Engineer: The target is a CRISPR type III-associated protein domain-containing protein from Sulfolobaceae.

Target sequence: MEFKVLIKNLTSLTIGGGSTIGAVDIPLNPMVLPPSTIKGVLRTAIHNYLPEGYTSCGKIEPSKIKEAHEKNGVCDVCKLFGYPDYKDSGCFTVTVRIPEIVRGRITRVEINDRTQRSEEGHLFTQEVIAPNTEFEVTIYFRDSCGDRMLKLLLYSLLALRFWRMGRNAMVDVKLKEDICQKVKCDEEMKSIVFSLSDYIWGE

Starting minibinder: SRLEETLMKIYRRIAKKLGIPVTDEGYTYENKLEIVENMSDIDLHRLVILGKMGSLSPEQVEIVKKAREVLERRRQ

Folding the sequences together gives this model.
Amino acid sequence: MEFKVLIKNLTSLTIGGGSTIGAVDIPLNPMVLPPSTIKGVLRTAIHNYLPEGYTSCGKIEPSKIKEAHEKNGVCDVCKLFGYPDYKDSGCFTVTVRIPEIVRGRITRVEINDRTQRSEEGHLFTQEVIAPNTEFEVTIYFRDSCGDRMLKLLLYSLLALRFWRMGRNAMVDVKLKEDICQKVKCDEEMKSIVFSLSDYIWGE
Amino acid sequence: SRLEETLMKIYRRIAKKLGIPVTDEGYTYENKLEIVENMSDIDLHRLVILGKMGSLSPEQVEIVKKAREVLERRRQ
């Protein structure tokens, strides 16, 4: 099945991965918001806000994931998201529609806390996406993964509201459509879908 | 934490609608119960789901329990 989600940055958003361009030290990623960034941040968010009854190995490095799974079996998070070093997309893929964006620049100070306290700050510039930019994300969920994995995916969307994206940006998330009209939902899933029917942070 | 920030934003929005004074120290437990009683169904569902996604203080457990009770009453 497929469904659409809206992600809105509430603060300035920087997704890096571009080369230095002119006087900008940290430019935006050429893709602006890559699909891989969305899956990665959802994986990290759900790991930090794991609902009861689900498992997570808690590892990011492929070799450590393999080791944990050999000892304890494949965790639910890795079933949903896939393994980072395999060509396994897990239970879903995403595409992103990039809206018209407003770019800005901010100047930041880098201070080395290990060796010095404050006085040798290094200034650098960071390109940002202006707050209140709304990204449409299409999620293509593999129905064979079942309702338990779909529910974990919906929990990860909720978790993102309490996590971060890129260089420490706050985001909000909502469903663009009622997926309980596309699939049979239990009471818990209906509650999650209703909670995701509108943004939590803004008017 | 962001969870506490989220709860405070929801409480503040409803408290303003109810005429409950906003303080820098937050809301009393009794005021929180009144706020929850007057939350929209969408906000009540958010509160219940938040209760499943993190460690809650004893007070937060009771607030989530109240939200479930309100939702149950509204369905009847």

All structures and outcomes here come from a prediction model rather than measurement, so real binding may differ.

The first trial is K9A, in the binder's helix 1. The starting design has no reliable pose, so K9's contacts are unknown. What happens?

Analyst: Computed binding goes up sharply, making this the running best. A9 rests against target W201, suggesting that a small side chain leaves room for that bulky ring.

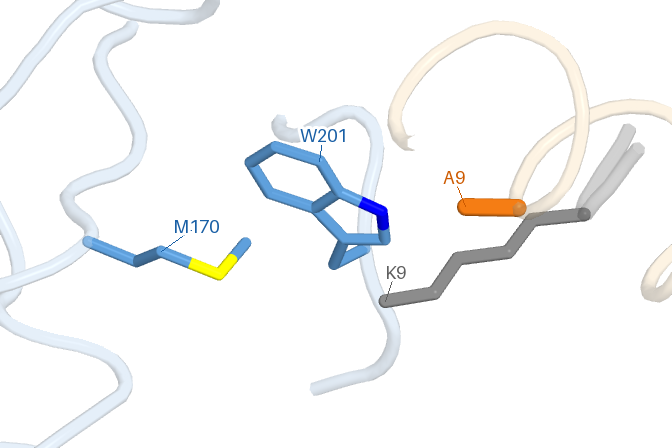
K9A with target M170 and W201, showing the old side chain in gray, the new one in orange and target residues in blue. Only one of the repeated predictions is pictured each time, with dashes for its possible hydrogen bonds; the text follows the consensus of the predictions, so the two can differ.

Engineer: What about M53L? This binder loop methionine touches target Y49, Y155, L158, A159 and F162.

Analyst: It is predicted to destabilize the complex greatly, leaving no dependable pose. Branched leucine may fit this hydrophobic pocket less well than flexible methionine.

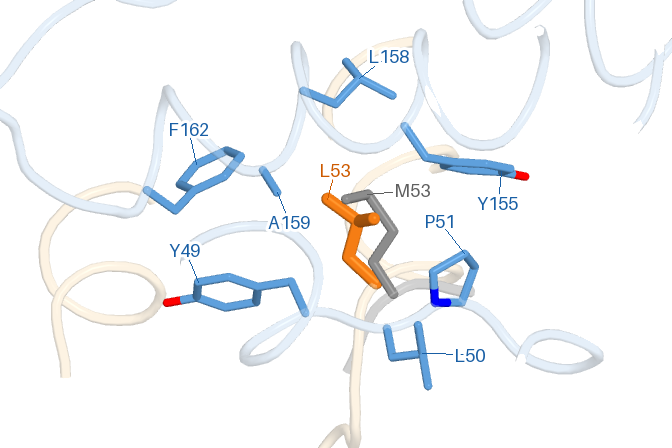
M53L among target Y49, Y155, L158, A159 and F162.

Engineer: And I49L, in binder helix 3? The isoleucine lies against target S191 and I192.

Analyst: It is predicted to be strongly beneficial and is carried forward. Leucine keeps both contacts and adds target Y155 and L158, so its shape probably fills the space between target helices better.

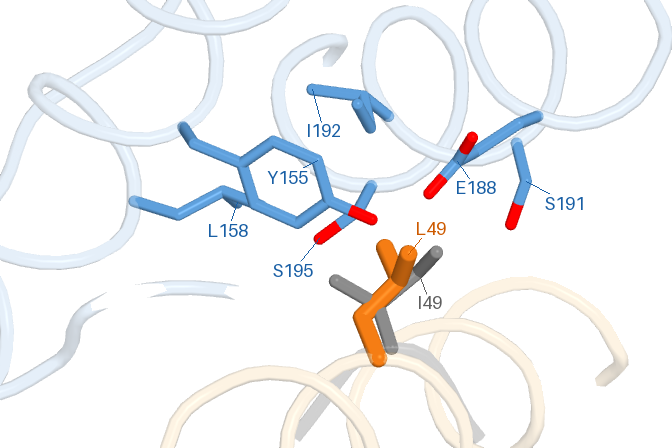
I49L with target Y155, L158, S191 and I192.

Engineer: Binder R46, in helix 3, hydrogen-bonds to the backbone of target S195, D198 and Y199, touches I200 and sits near the target's positive R161. How does R46K fare?

Analyst: Computed binding goes down steeply, and the binder's placement becomes uncertain. Lysine likely retains the repulsion while failing to reproduce arginine's hydrogen bonds.

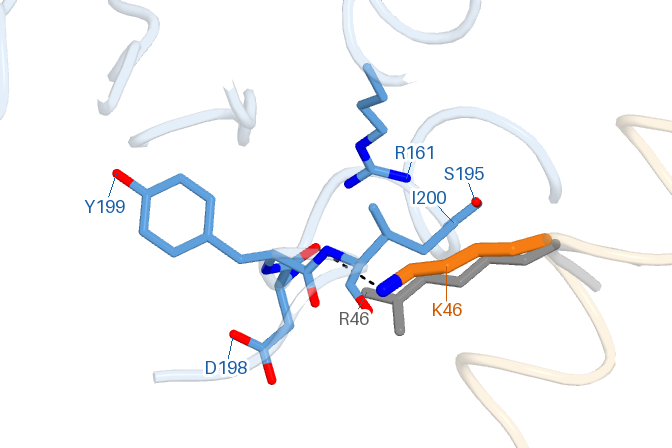
R46K beside target R161, S195, D198, Y199 and I200.

Engineer: R46L/M53I replaces that arginine and the methionine in the pocket around target Y155. What follows?

Analyst: The pair is predicted to be deleterious. L46 meets target L158, F162 and I200 but loses the backbone hydrogen bonds. I53 touches target Y49, P51 and Y155 but gives up L158 and A159. Either loss could be responsible.

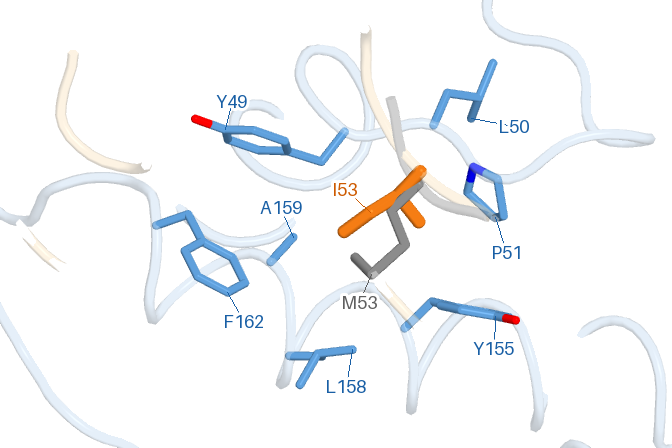
M53I with target Y49, P51, Y155, L158 and A159.

Engineer: What does L49A do? Binder L49 contacts target Y155, L158, S191 and I192.

Analyst: It is predicted to be severely destabilizing, with no trustworthy pose. Alanine is presumably too short to span that patch.

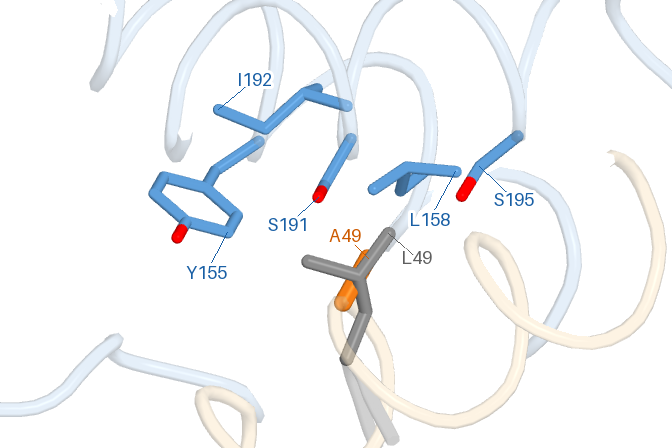
L49A among target Y155, L158, S191 and I192.

Engineer: Binder I42, in helix 3, leans on target F194. What about I42Q?

Analyst: Computed binding falls a long way. Glutamine still touches target F194 and hydrogen-bonds to its backbone and to S197, while binder R2 gains target W163. However, binder D41 and H45 lose their packing against target F194 and S191, respectively. The new bonds apparently cannot make up for poorer packing.

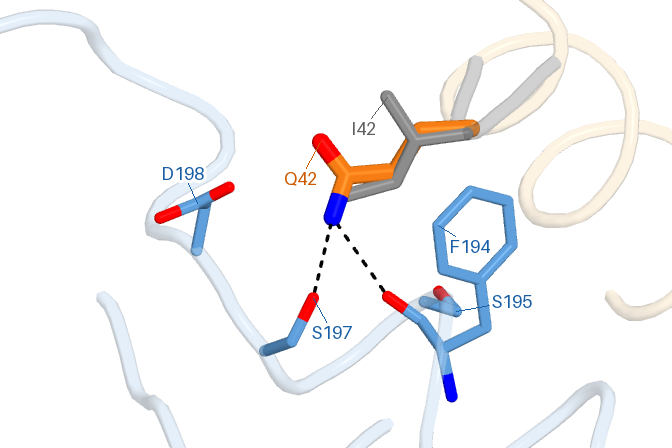
I42Q beside target F194, S195 and S197.

Engineer: And K52P/M53I? Binder K52, at the end of helix 3, makes a backbone hydrogen bond with target E52 and a salt bridge with target E188. M53 occupies its pocket.

Analyst: This is predicted to be highly deleterious, and no clear pose emerges. Proline removes the charge and may distort the helix, though isoleucine could also contribute.

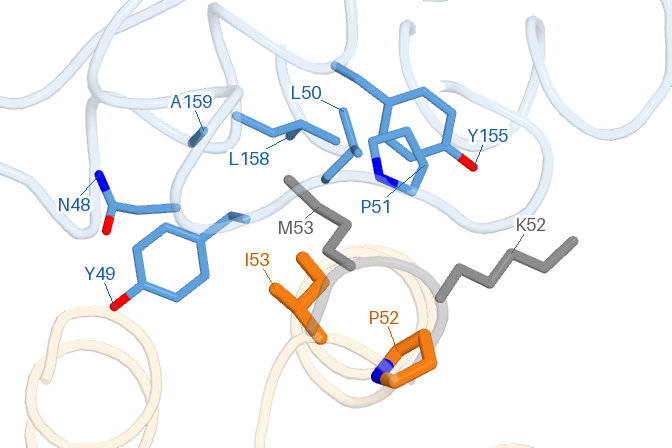
K52P/M53I laid onto the earlier design's pose, with target Y49, P51 and Y155.

Engineer: L50E/K52L changes that same lysine and binder L50, which touches target F162. What is the result?

Analyst: Computed binding drops heavily, without a reliable pose. A carboxylate against an aromatic ring and a lost salt bridge are both plausible costs, but the trial cannot separate them.

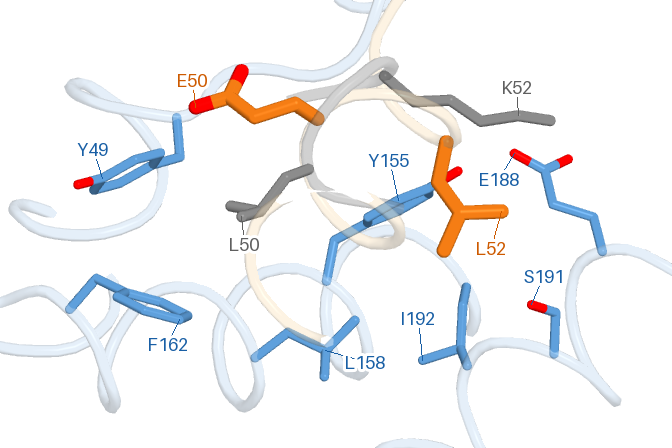
L50E/K52L with target Y49, F162 and E188.

Engineer: How about I42Y, at the binder's contact with target F194?

Analyst: It is predicted to destabilize the complex greatly. The binder has no settled placement, perhaps because tyrosine is too bulky here.

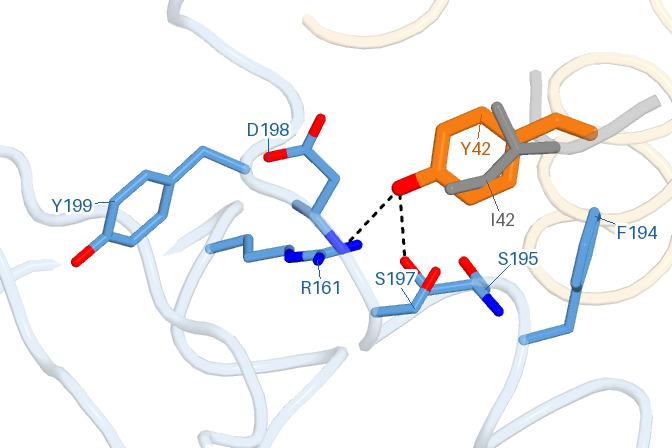
I42Y beside target F194, S195 and S197.

Engineer: What of L3M/R46N? Binder L3, in helix 1, touches target Y49 and F162, while R46 bonds to the target backbone near R161.

Analyst: The pair is predicted to stabilize the complex and becomes the running best. N46 hydrogen-bonds to target R161 and touches F162, while M3 has no persistent contact. Binder R2 shifts from target F162 and M170 to N48 and Y49, and binder T6 leaves target I200. Trading repulsion for a hydrogen bond may help, but neither mutation is isolated.

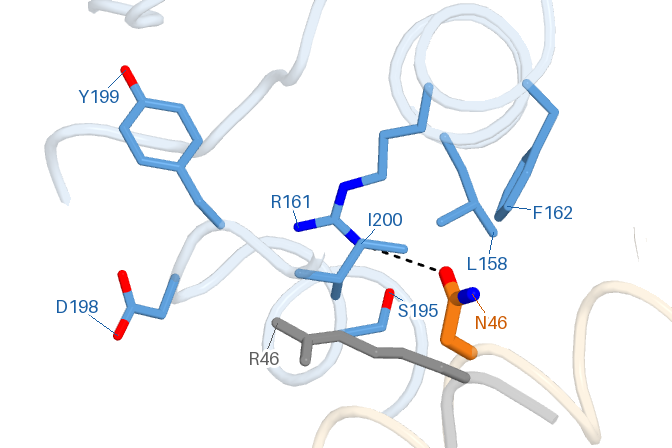
R46N with target R161, F162, S195 and I200.

Engineer: Binder M53 now contacts target Y49, P51, Y155, L158 and A159. What does M53P do?

Analyst: Computed binding goes far down, leaving the pose unresolved. Proline probably cannot reach into the pocket, and it constrains the loop.

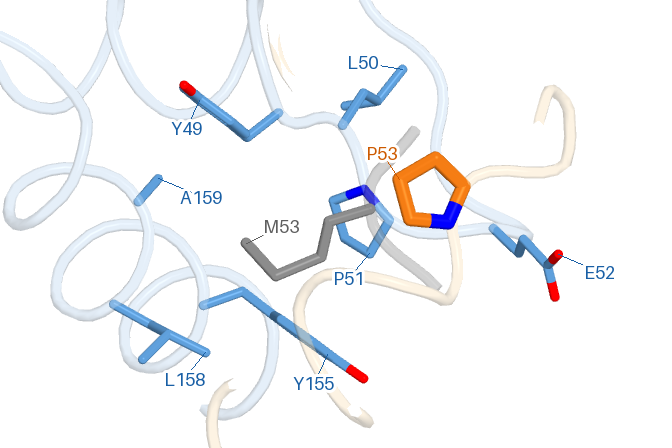
M53P laid onto the earlier design's pose, with target Y49, P51, Y155 and L158.

Engineer: And N46R/E62R? Binder N46 contacts target R161 and F162, while E62, in binder helix 4, has no regular target partner.

Analyst: It is predicted to be strongly deleterious. R46 regains its backbone hydrogen bonds but again sits near target R161, and R62 makes no lasting contact. Binder R2 moves from target N48 and Y49 to F162 and N168, and binder I10 gains target I200. Renewed repulsion is a plausible cause, although E62R may matter too.

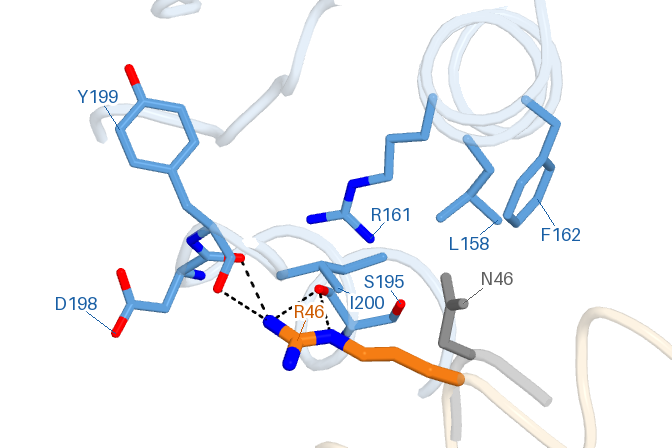
N46R with target R161, F162, S195, D198 and Y199.

Engineer: Binder R2 hydrogen-bonds to target N48 and lies against N48, Y49 and W163. How does R2K compare?

Analyst: It is predicted to be neutral, so the running best keeps arginine. Lysine preserves the contacts with target N48 and Y49, suggesting that the lost W163 contact adds little.

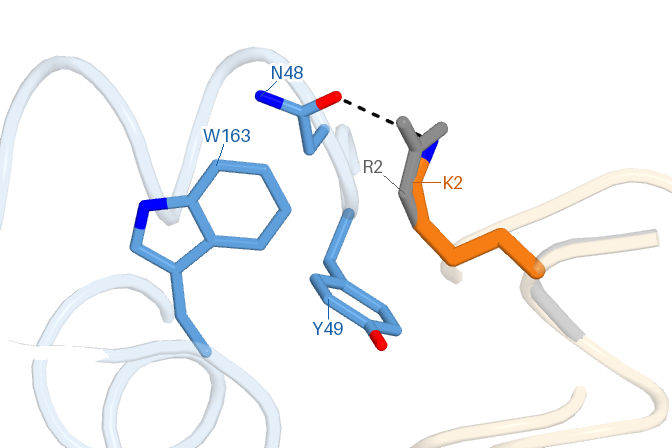
R2K beside target N48, Y49 and W163.

Engineer: What about R13Y/L50D? Binder R13, in helix 1, hydrogen-bonds to the backbone of target I200 and touches I200 and W201. Binder L50 meets target Y49 and F162.

Analyst: Computed binding declines sharply, with no convincing pose. Tyrosine may forfeit the hydrogen bond, and aspartate may suit the aromatic patch poorly. Their separate effects are unknown.

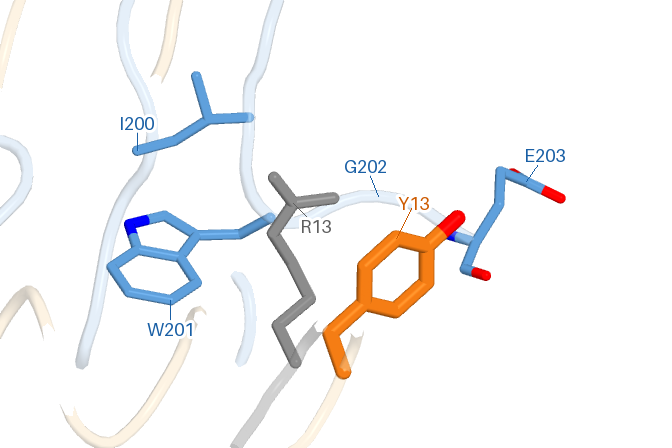
R13Y laid onto the earlier design's pose, with target I200 and W201.

Engineer: Which design is best overall?

Analyst: The one carrying L3M/K9A/R46N/I49L, with computed binding far above the start: SRMEETLMAIYRRIAKKLGIPVTDEGYTYENKLEIVENMSDIDLHNLVLLGKMGSLSPEQVEIVKKAREVLERRRQ

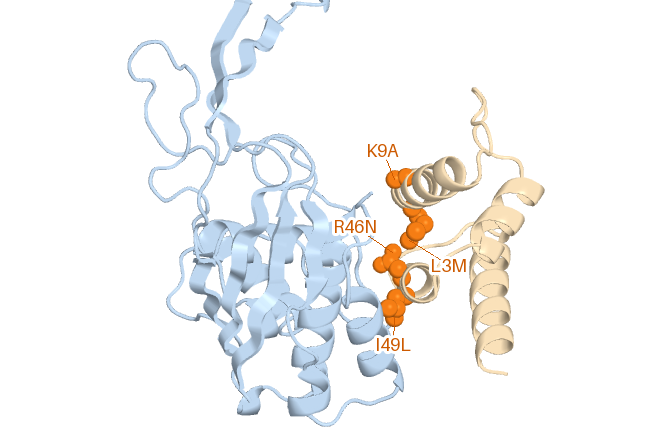
The final complex, with the target pale blue, the binder pale orange and side chains that differ from the start as orange spheres.

Engineer: What does this target want from a binder?

Analyst: The predictions favor closely fitted hydrophobic side chains: binder L49 and M53 around target Y155 and L158, binder I42 on target F194, and a small A9 against target W201. Single mutations support each of these.

Paired mutations give less certain support to binder L50 against target Y49 and F162, and to three polar contacts: neutral N46 with target R161, positive K52 with target E188, and R13 with the backbone of target I200. Binder position 2 accepts arginine or lysine.

The predictions disfavor shrinking binder 49, leucine or proline at 53, glutamine or tyrosine at 42, lysine at 9 or 46, and probably acidic residues at 50.